# A minibinder interface on a Desulfosarcina ovata protein

The binder covers one face of a target helix, where aromatic and aliphatic side chains lie among charged ones, together with parts of two neighbouring loops. The target is a nucleotidyltransferase domain-containing protein from Desulfosarcina ovata, and the binder is a helical miniprotein of 63 residues. None of these binders has been made or assayed; structures and binding effects alike are predictions.

Target sequence: MSHLDQNSRNEPFDISVWQRTNEKKRQEREWQRLKVYDRTWEAIDRLKERYPFDAVYFFGSLTKPYKFFGSSDIDIGIEGLNKYLHYRFISDLTGLLKREIDVVRLEDCPFAGTIRKWGVQWKRRK

Starting binder: MDEEIERLAQRVRQRARRYYDSDDPEALDDIRDAYLTLEMYQQGKVSRPFAVEILERLLDALA

Predicted structure:
Amino acid sequence: MSHLDQNSRNEPFDISVWQRTNEKKRQEREWQRLKVYDRTWEAIDRLKERYPFDAVYFFGSLTKPYKFFGSSDIDIGIEGLNKYLHYRFISDLTGLLKREIDVVRLEDCPFAGTIRKWGVQWKRRK
Amino acid sequence: MDEEIERLAQRVRQRARRYYDSDDPEALDDIRDAYLTLEMYQQGKVSRPFAVEILERLLDALA
Repeated sequence: MSHLDQNSRNEPFDISVWQRTNEKKRQEREWQRLKVYDRTWEAIDRLKERYPFDAVYFFGSLTKPYKFFGSSDIDIGIEGLNKYLHYRFISDLTGLLKREIDVVRLEDCPFAGTIRKWGVQWKRRK
Repeated sequence: MDEEIERLAQRVRQRARRYYDSDDPEALDDIRDAYLTLEMYQQGKVSRPFAVEILERLLDALA
């Protein structure tokens, strides 16, 4: 906010104004990423009571500064959830987030090791 | 501002000085993201436990 230029000049096209506008848009997208990420974290916390799992990992662009764009999917790996609850969990999570999500069972995922190593594990907040 | 968030903010500022002359775009993005997270927390736009987790993770990445 404080670094957004409120003192724009009344001049013809100026490459520096265009550069500042592009940085503002980049920051606005990042602001949205952090909001979505926080809401996703909260949604998992709420669902933990109904959907006991051993682990949840966030991965993909949601977890990477400045890499989450427009309609990017939310990527989640889940481990230890009863397989008969999987689609109900997805349905409830989608209802809370109102956004495209991709939930993979780590038990069935050929890249589970990568997700465990490089993903961000959800932790219950105090 | 609570004490844990203030401690983390001080660590971010201290770590940012290490990268003052850096040309590492990923480190600079991590620093900018940490400052944005702090700003959003102060504005009430993200929760405290989320802000703590994100700041700790960003500091670890910048170690």

Each trial makes one swap in the template, the best design up to that point. Residues belong to the binder unless assigned to the target.

## The central patch and its surroundings

In trial 1, glutamate in place of Arg18 counts as a heavy loss for predicted binding. This helix 1 arginine has no consistent contact with the target, yet the variant cannot be placed reliably. The contacts do not explain the loss, which may involve the binder's own fold or charge balance.

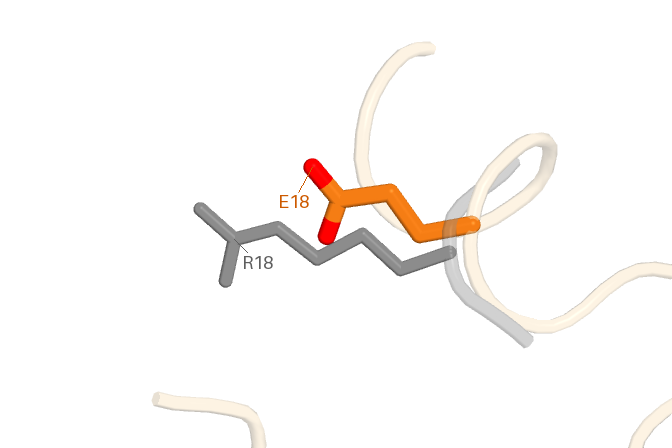
Glutamate (orange) in place of Arg18 (gray), overlaid on the template's pose, with no target residue (blue in other close-ups) near enough to draw. Dashes in these pictures mark polar contacts in a single prediction; only those that persist from model to model count as bonds in the text.

With leucine in place of Phe50, in trial 2, the complex is expected to form far less readily. The helix 3 phenylalanine rests against target Leu34, Tyr37, Asp38 and Arg125, whereas the variant has no well-defined binding mode. Leucine is also hydrophobic, but probably cannot fill the site as the flat ring does.

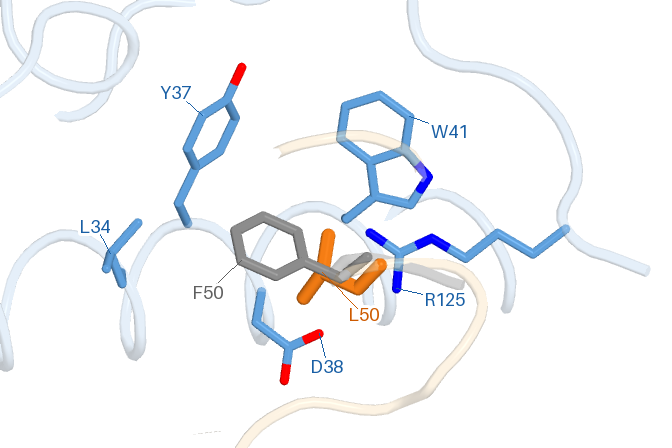
Leucine in place of Phe50, overlaid among target Leu34, Tyr37, Asp38, Trp41 and Arg125.

Trial 3 puts aspartate in place of Ser47; predicted affinity falls far below the template's. This loop serine makes hydrogen bonds to target Asp38, including through the backbone, and to target Arg125. The variant's position is uncertain, plausibly because aspartate replaces a hydrogen-bond donor with a charge that target Asp38 repels.

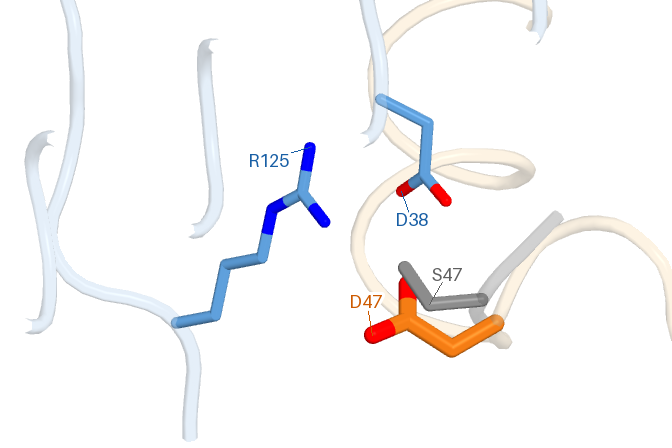
Aspartate in place of Ser47, overlaid beside target Asp38 and Arg125.

The effect of glycine in place of Arg32, in trial 4, is to reduce predicted binding sharply. The helix 2 arginine lies against target Tyr66 but also near the like charge of target Arg26. With glycine, no dependable arrangement emerges. Since the swap removes both a contact and a likely repulsion, the cause is unclear.

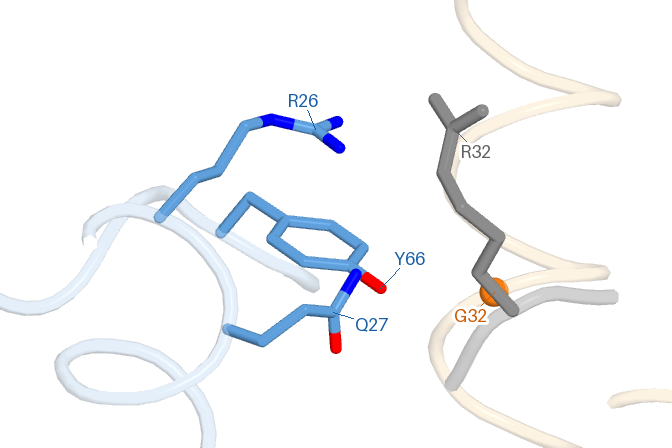
Glycine in place of Arg32, near target Arg26, Gln27 and Tyr66.

## The loop and the start of helix 3

With glutamate in place of Lys45, in trial 5, the modelled hold on the target is far firmer than the template's. Both side chains lean on target Trp31, but glutamate adds a salt bridge to target Lys35. Reversing the charge apparently lets the loop pair with that lysine without giving up its packing. This variant becomes the template.

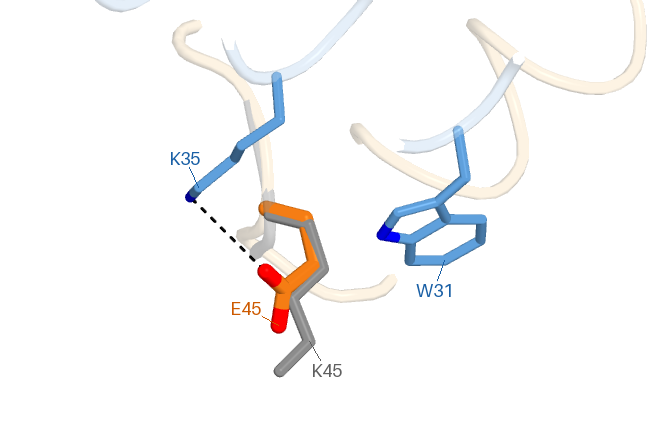
Glutamate in place of Lys45, beside target Trp31 and Lys35.

In trial 6, asparagine in place of Pro49 is predicted to be about neutral for binding. The proline, early in helix 3, touches target Arg125. Asparagine keeps that contact and adds a hydrogen bond to the same residue's backbone, which may merely replace a bond to water. Proline stays.

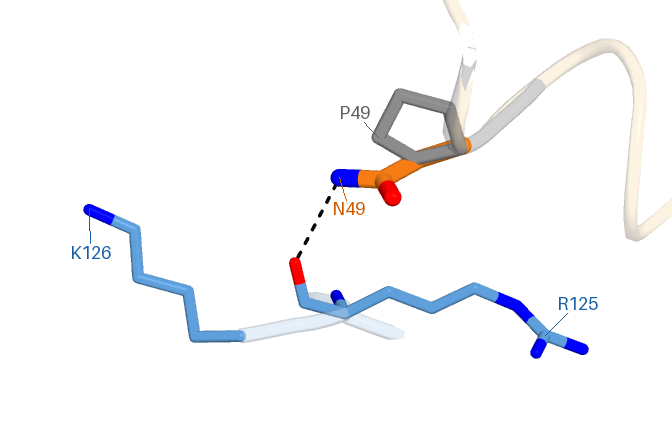
Asparagine in place of Pro49, near target Arg125 and Lys126.

Histidine in place of Phe50, in trial 7, rates as a major setback for predicted binding. The template's ring sits on target Leu34, Tyr37 and Asp38, while the variant finds no convincing fit. A smaller, more polar ring seems a poor partner for the target's leucine and tyrosine.

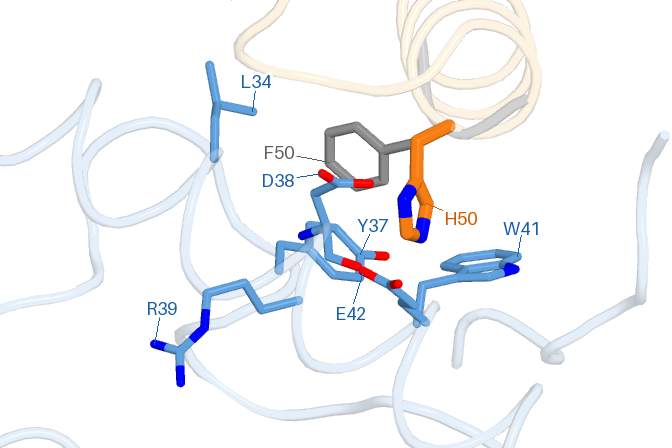
Histidine in place of Phe50, overlaid near target Leu34, Tyr37, Asp38 and Trp41.

If the binder takes tryptophan in place of Phe50, as in trial 8, the complex is predicted to form much less readily. Phenylalanine's packing gives way to an unresolved interface. Tryptophan is aromatic and largely nonpolar, so its bulk or shape is the likely difficulty.

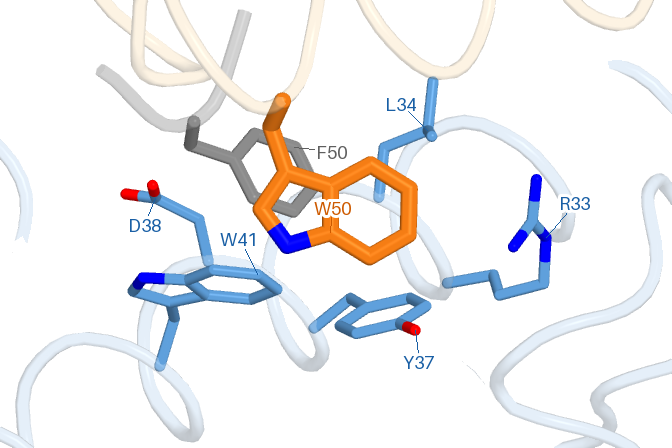
Tryptophan in place of Phe50, with target Arg33, Leu34, Tyr37, Asp38 and Trp41.

## The polar stretch of helix 2

Trial 9 puts lysine in place of Asp33; computed affinity drops steeply relative to the template. The aspartate forms a salt bridge with target Arg33 and touches target Pro65 and Glu30, despite sharing the latter's charge. The variant has no trustworthy placement, perhaps because a long, positive side chain is repelled by target Arg33.

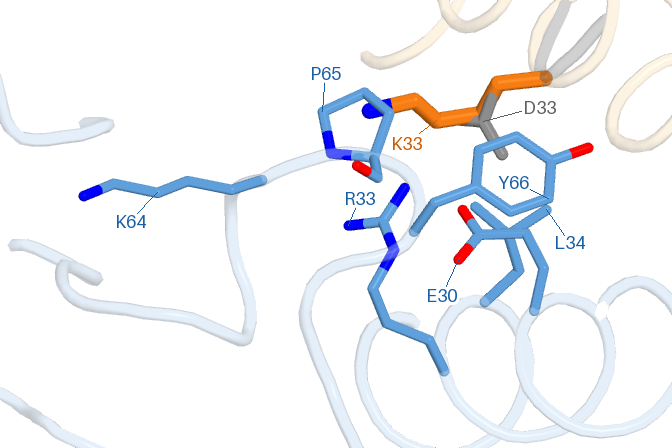
Lysine in place of Asp33, overlaid near target Glu30, Arg33, Lys64 and Pro65.

What glycine in place of Arg32 does in trial 10, now alongside Glu45, is boost predicted binding. Glycine only grazes target Tyr66, where arginine rests against it, but the positive charge near target Arg26 is gone. The swap is carried forward.

The same swap fares badly in trial 4, and the two backgrounds differ only at position 45. Possibly the loop's salt bridge secures the binder enough that relieving repulsion outweighs losing packing.

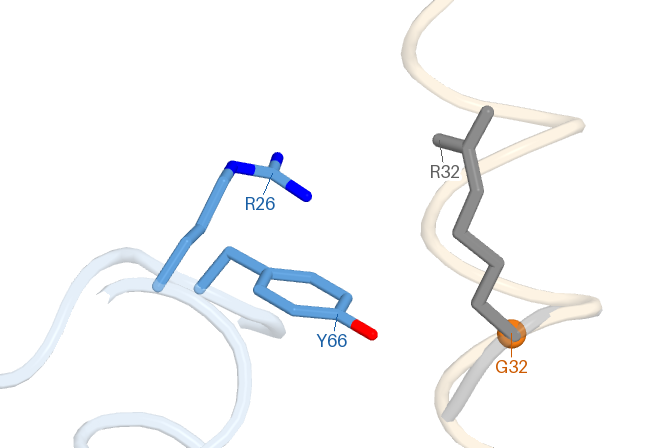
Glycine in place of Arg32, beside target Arg26 and Tyr66.

Judged against the template, threonine in place of Asp33 gives a firmer predicted hold in trial 11. The salt bridge to target Arg33 gives way to hydrogen bonds with both target Glu30 and Arg33. Packing on target Glu30 and Pro65 persists, though not on target Leu34. A neutral hydroxyl can donate and accept hydrogen bonds, which probably suits these oppositely charged neighbours.

Elsewhere, Glu53 and Glu56 gain salt bridges to target Arg125, which may contribute. Thr33 joins the template.

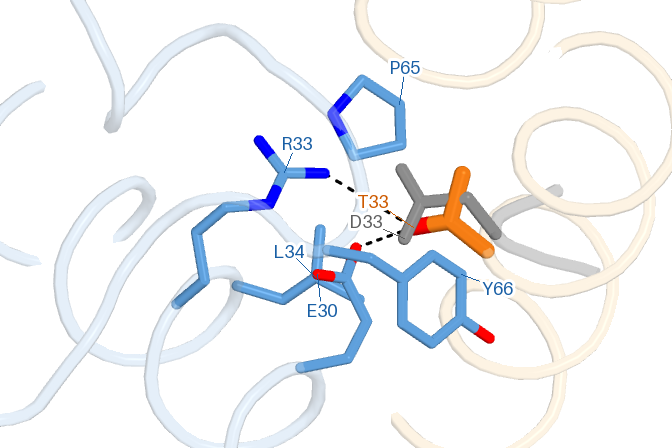
Threonine in place of Asp33, among target Glu30, Arg33, Leu34 and Pro65.

## Helix 3 and the adjoining part of helix 2

Applied in trial 12, histidine in place of Arg57 is predicted to be roughly neutral. Either residue reaches from helix 3 to target Val120, suggesting that this contact does not need arginine's charge. The template is unchanged.

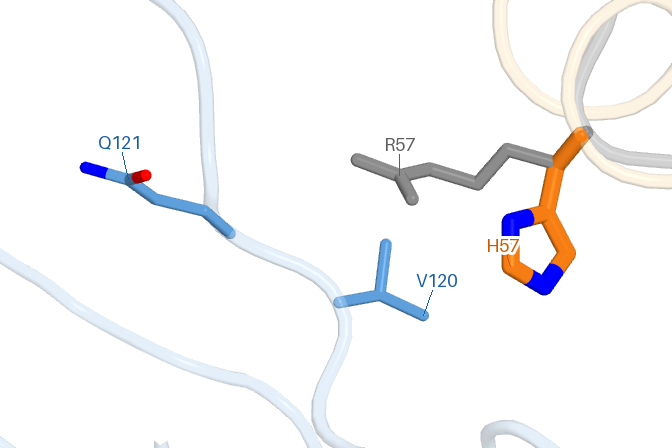
Histidine in place of Arg57, near target Val120 and Gln121.

Asparagine in place of Pro49, revisited in trial 13, counts as neutral for predicted binding. Like proline, it lies against target Arg125, this time without the backbone hydrogen bond. The swap is not kept.

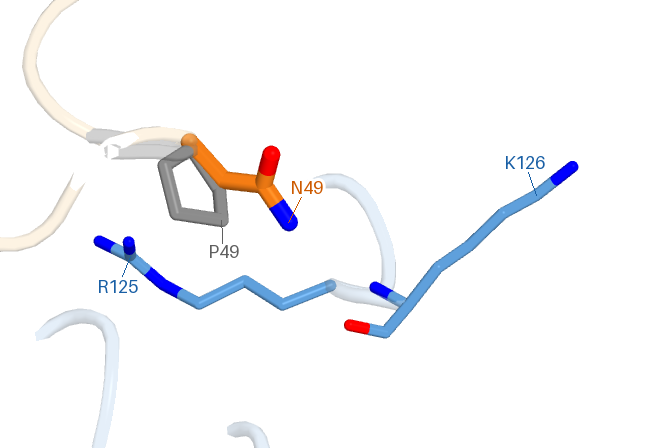
Asparagine in place of Pro49, beside target Arg125 and Lys126.

With valine in place of Thr37, in trial 14, the complex is expected to form about as readily. The helix 2 threonine just brushes target Leu34, whereas valine, with a methyl instead of the hydroxyl, settles against it. The added nonpolar contact is apparently too small to matter, and threonine stays.

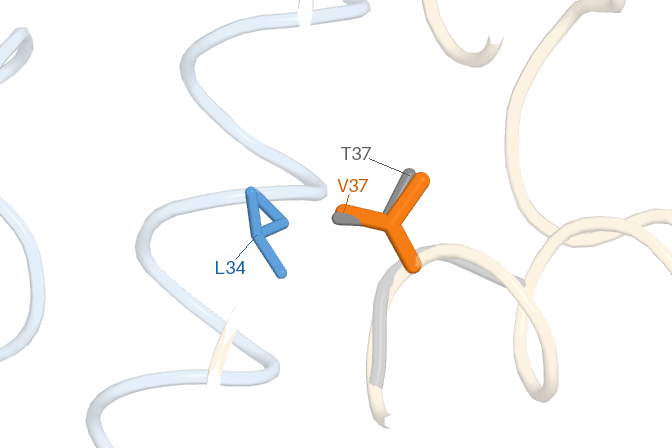
Valine in place of Thr37, beside target Leu34.

Trial 15 puts glutamine in place of Pro49; predicted affinity roughly matches the template's. Glutamine meets target Arg125 as proline and asparagine do, so this contact seems tolerant of different shapes. Proline is retained.

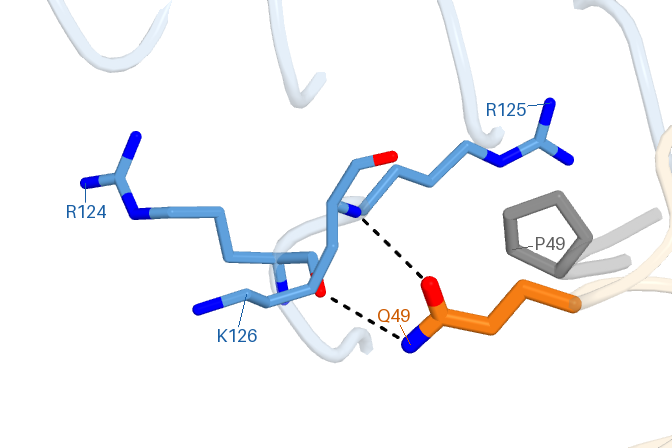
Glutamine in place of Pro49, near target Arg125 and Lys126.

In trial 16, proline in place of Arg57 essentially leaves predicted binding as it is. The contact with target Val120 lapses. Thr33 and Ile54 gain packing on target Leu34 as Leu36 loses it, and Thr33 gives up its packing on target Glu30 and its hydrogen bond to target Arg33. Proline usually disrupts helices, but may cost little so near the chain's end. It is not adopted.

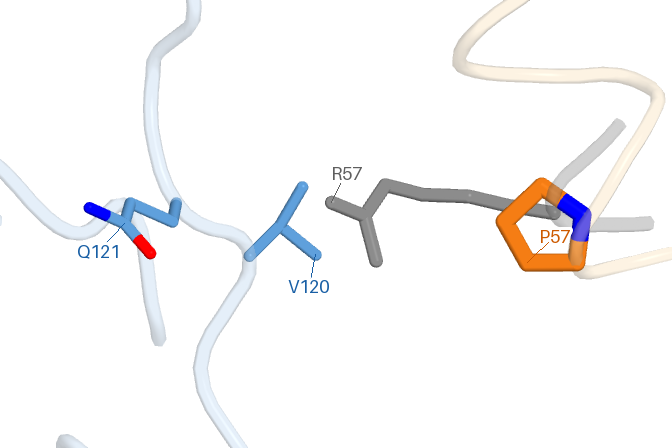
Proline in place of Arg57, with target Val120 and Gln121.

With lysine in place of Met40, in trial 17, the modelled hold is looser than the template's. The helix 2 methionine spans target Trp31, Leu34 and Lys35, while lysine keeps only the tryptophan. The salt bridges from Glu45 to target Lys35 and from Glu53 to target Arg125 disappear, and Val46 shifts from target Asp38 to target Trp31. A positive charge probably sits poorly on a nonpolar patch bordered by a target lysine.

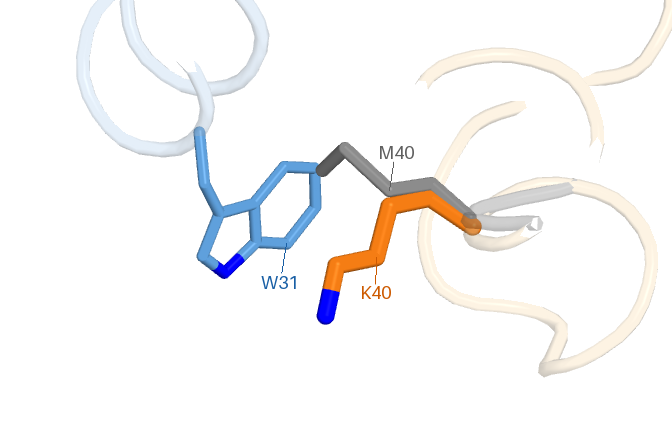
Lysine in place of Met40 beside target Trp31, with the template overlaid on the variant's pose.

In trial 18, glutamine in place of Arg57 is predicted to be neither helpful nor harmful. It loses the contact with target Val120, which again appears dispensable. Thr33 also trades its packing on target Glu30 and hydrogen bond to target Arg33 for contact with target Leu34. Arginine remains.

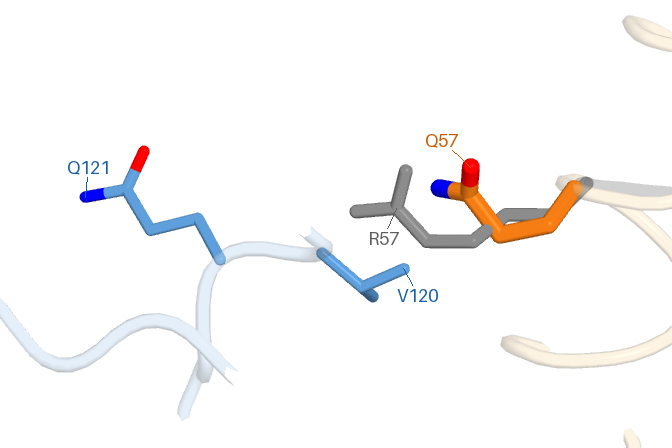
Glutamine in place of Arg57, with target Val120 and Gln121.

Aspartate in place of Glu56, in trial 19, rates as about neutral for predicted binding. The helix 3 glutamate forms a salt bridge with target Arg125, while the shorter aspartate makes no lasting target contact. That bridge seems to add little, perhaps because Glu53 pairs with the same arginine. The template stands.

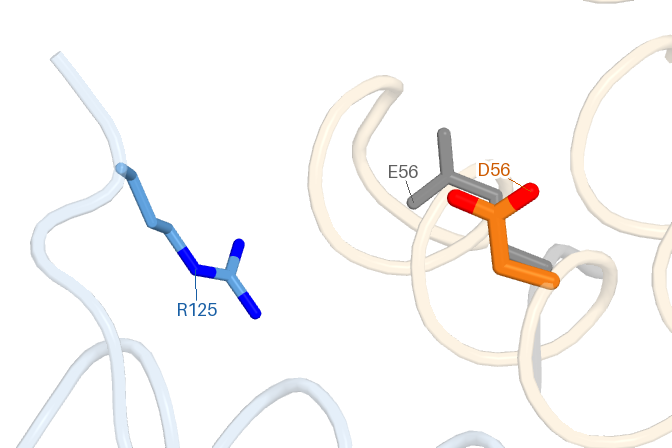
Aspartate in place of Glu56, with target Arg125.

## The whole interface

The best design is that of trial 11, carrying Gly32, Thr33 and Glu45. It is predicted to bind far better than the starting binder, and its interface is modelled with confidence.

Final binder: MDEEIERLAQRVRQRARRYYDSDDPEALDDIGTAYLTLEMYQQGEVSRPFAVEILERLLDALA

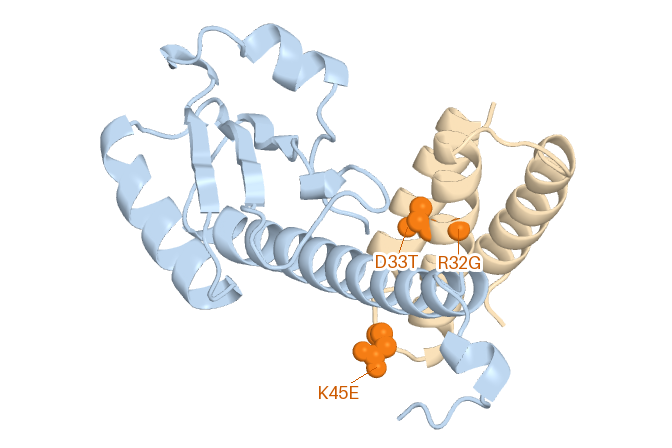
The final complex, with the target pale blue, the binder pale orange and the side chains that differ from the start as orange spheres.

The predictions favor a nonpolar core along the target helix. Phe50 lies on target Leu34, Tyr37, Asp38 and Trp41, and Met40 covers target Trp31, Leu34 and Lys35. Leu36 and Ile54 extend this surface, although no swap probes them.

Around the core, they favor polar groups matched to the target: glutamate at 45 for target Lys35, serine at 47 for target Asp38, and a neutral hydroxyl at 33 between target Glu30 and Arg33. Glycine at 32 helps with Glu45 present but harms the starting design. Positions 37, 49, 56 and 57 tolerate the swaps tried without benefit.

The predictions argue against leucine, histidine or tryptophan at 50, lysine at 33 or 40, aspartate at 47, and glutamate at 18, even though that position lies outside the interface.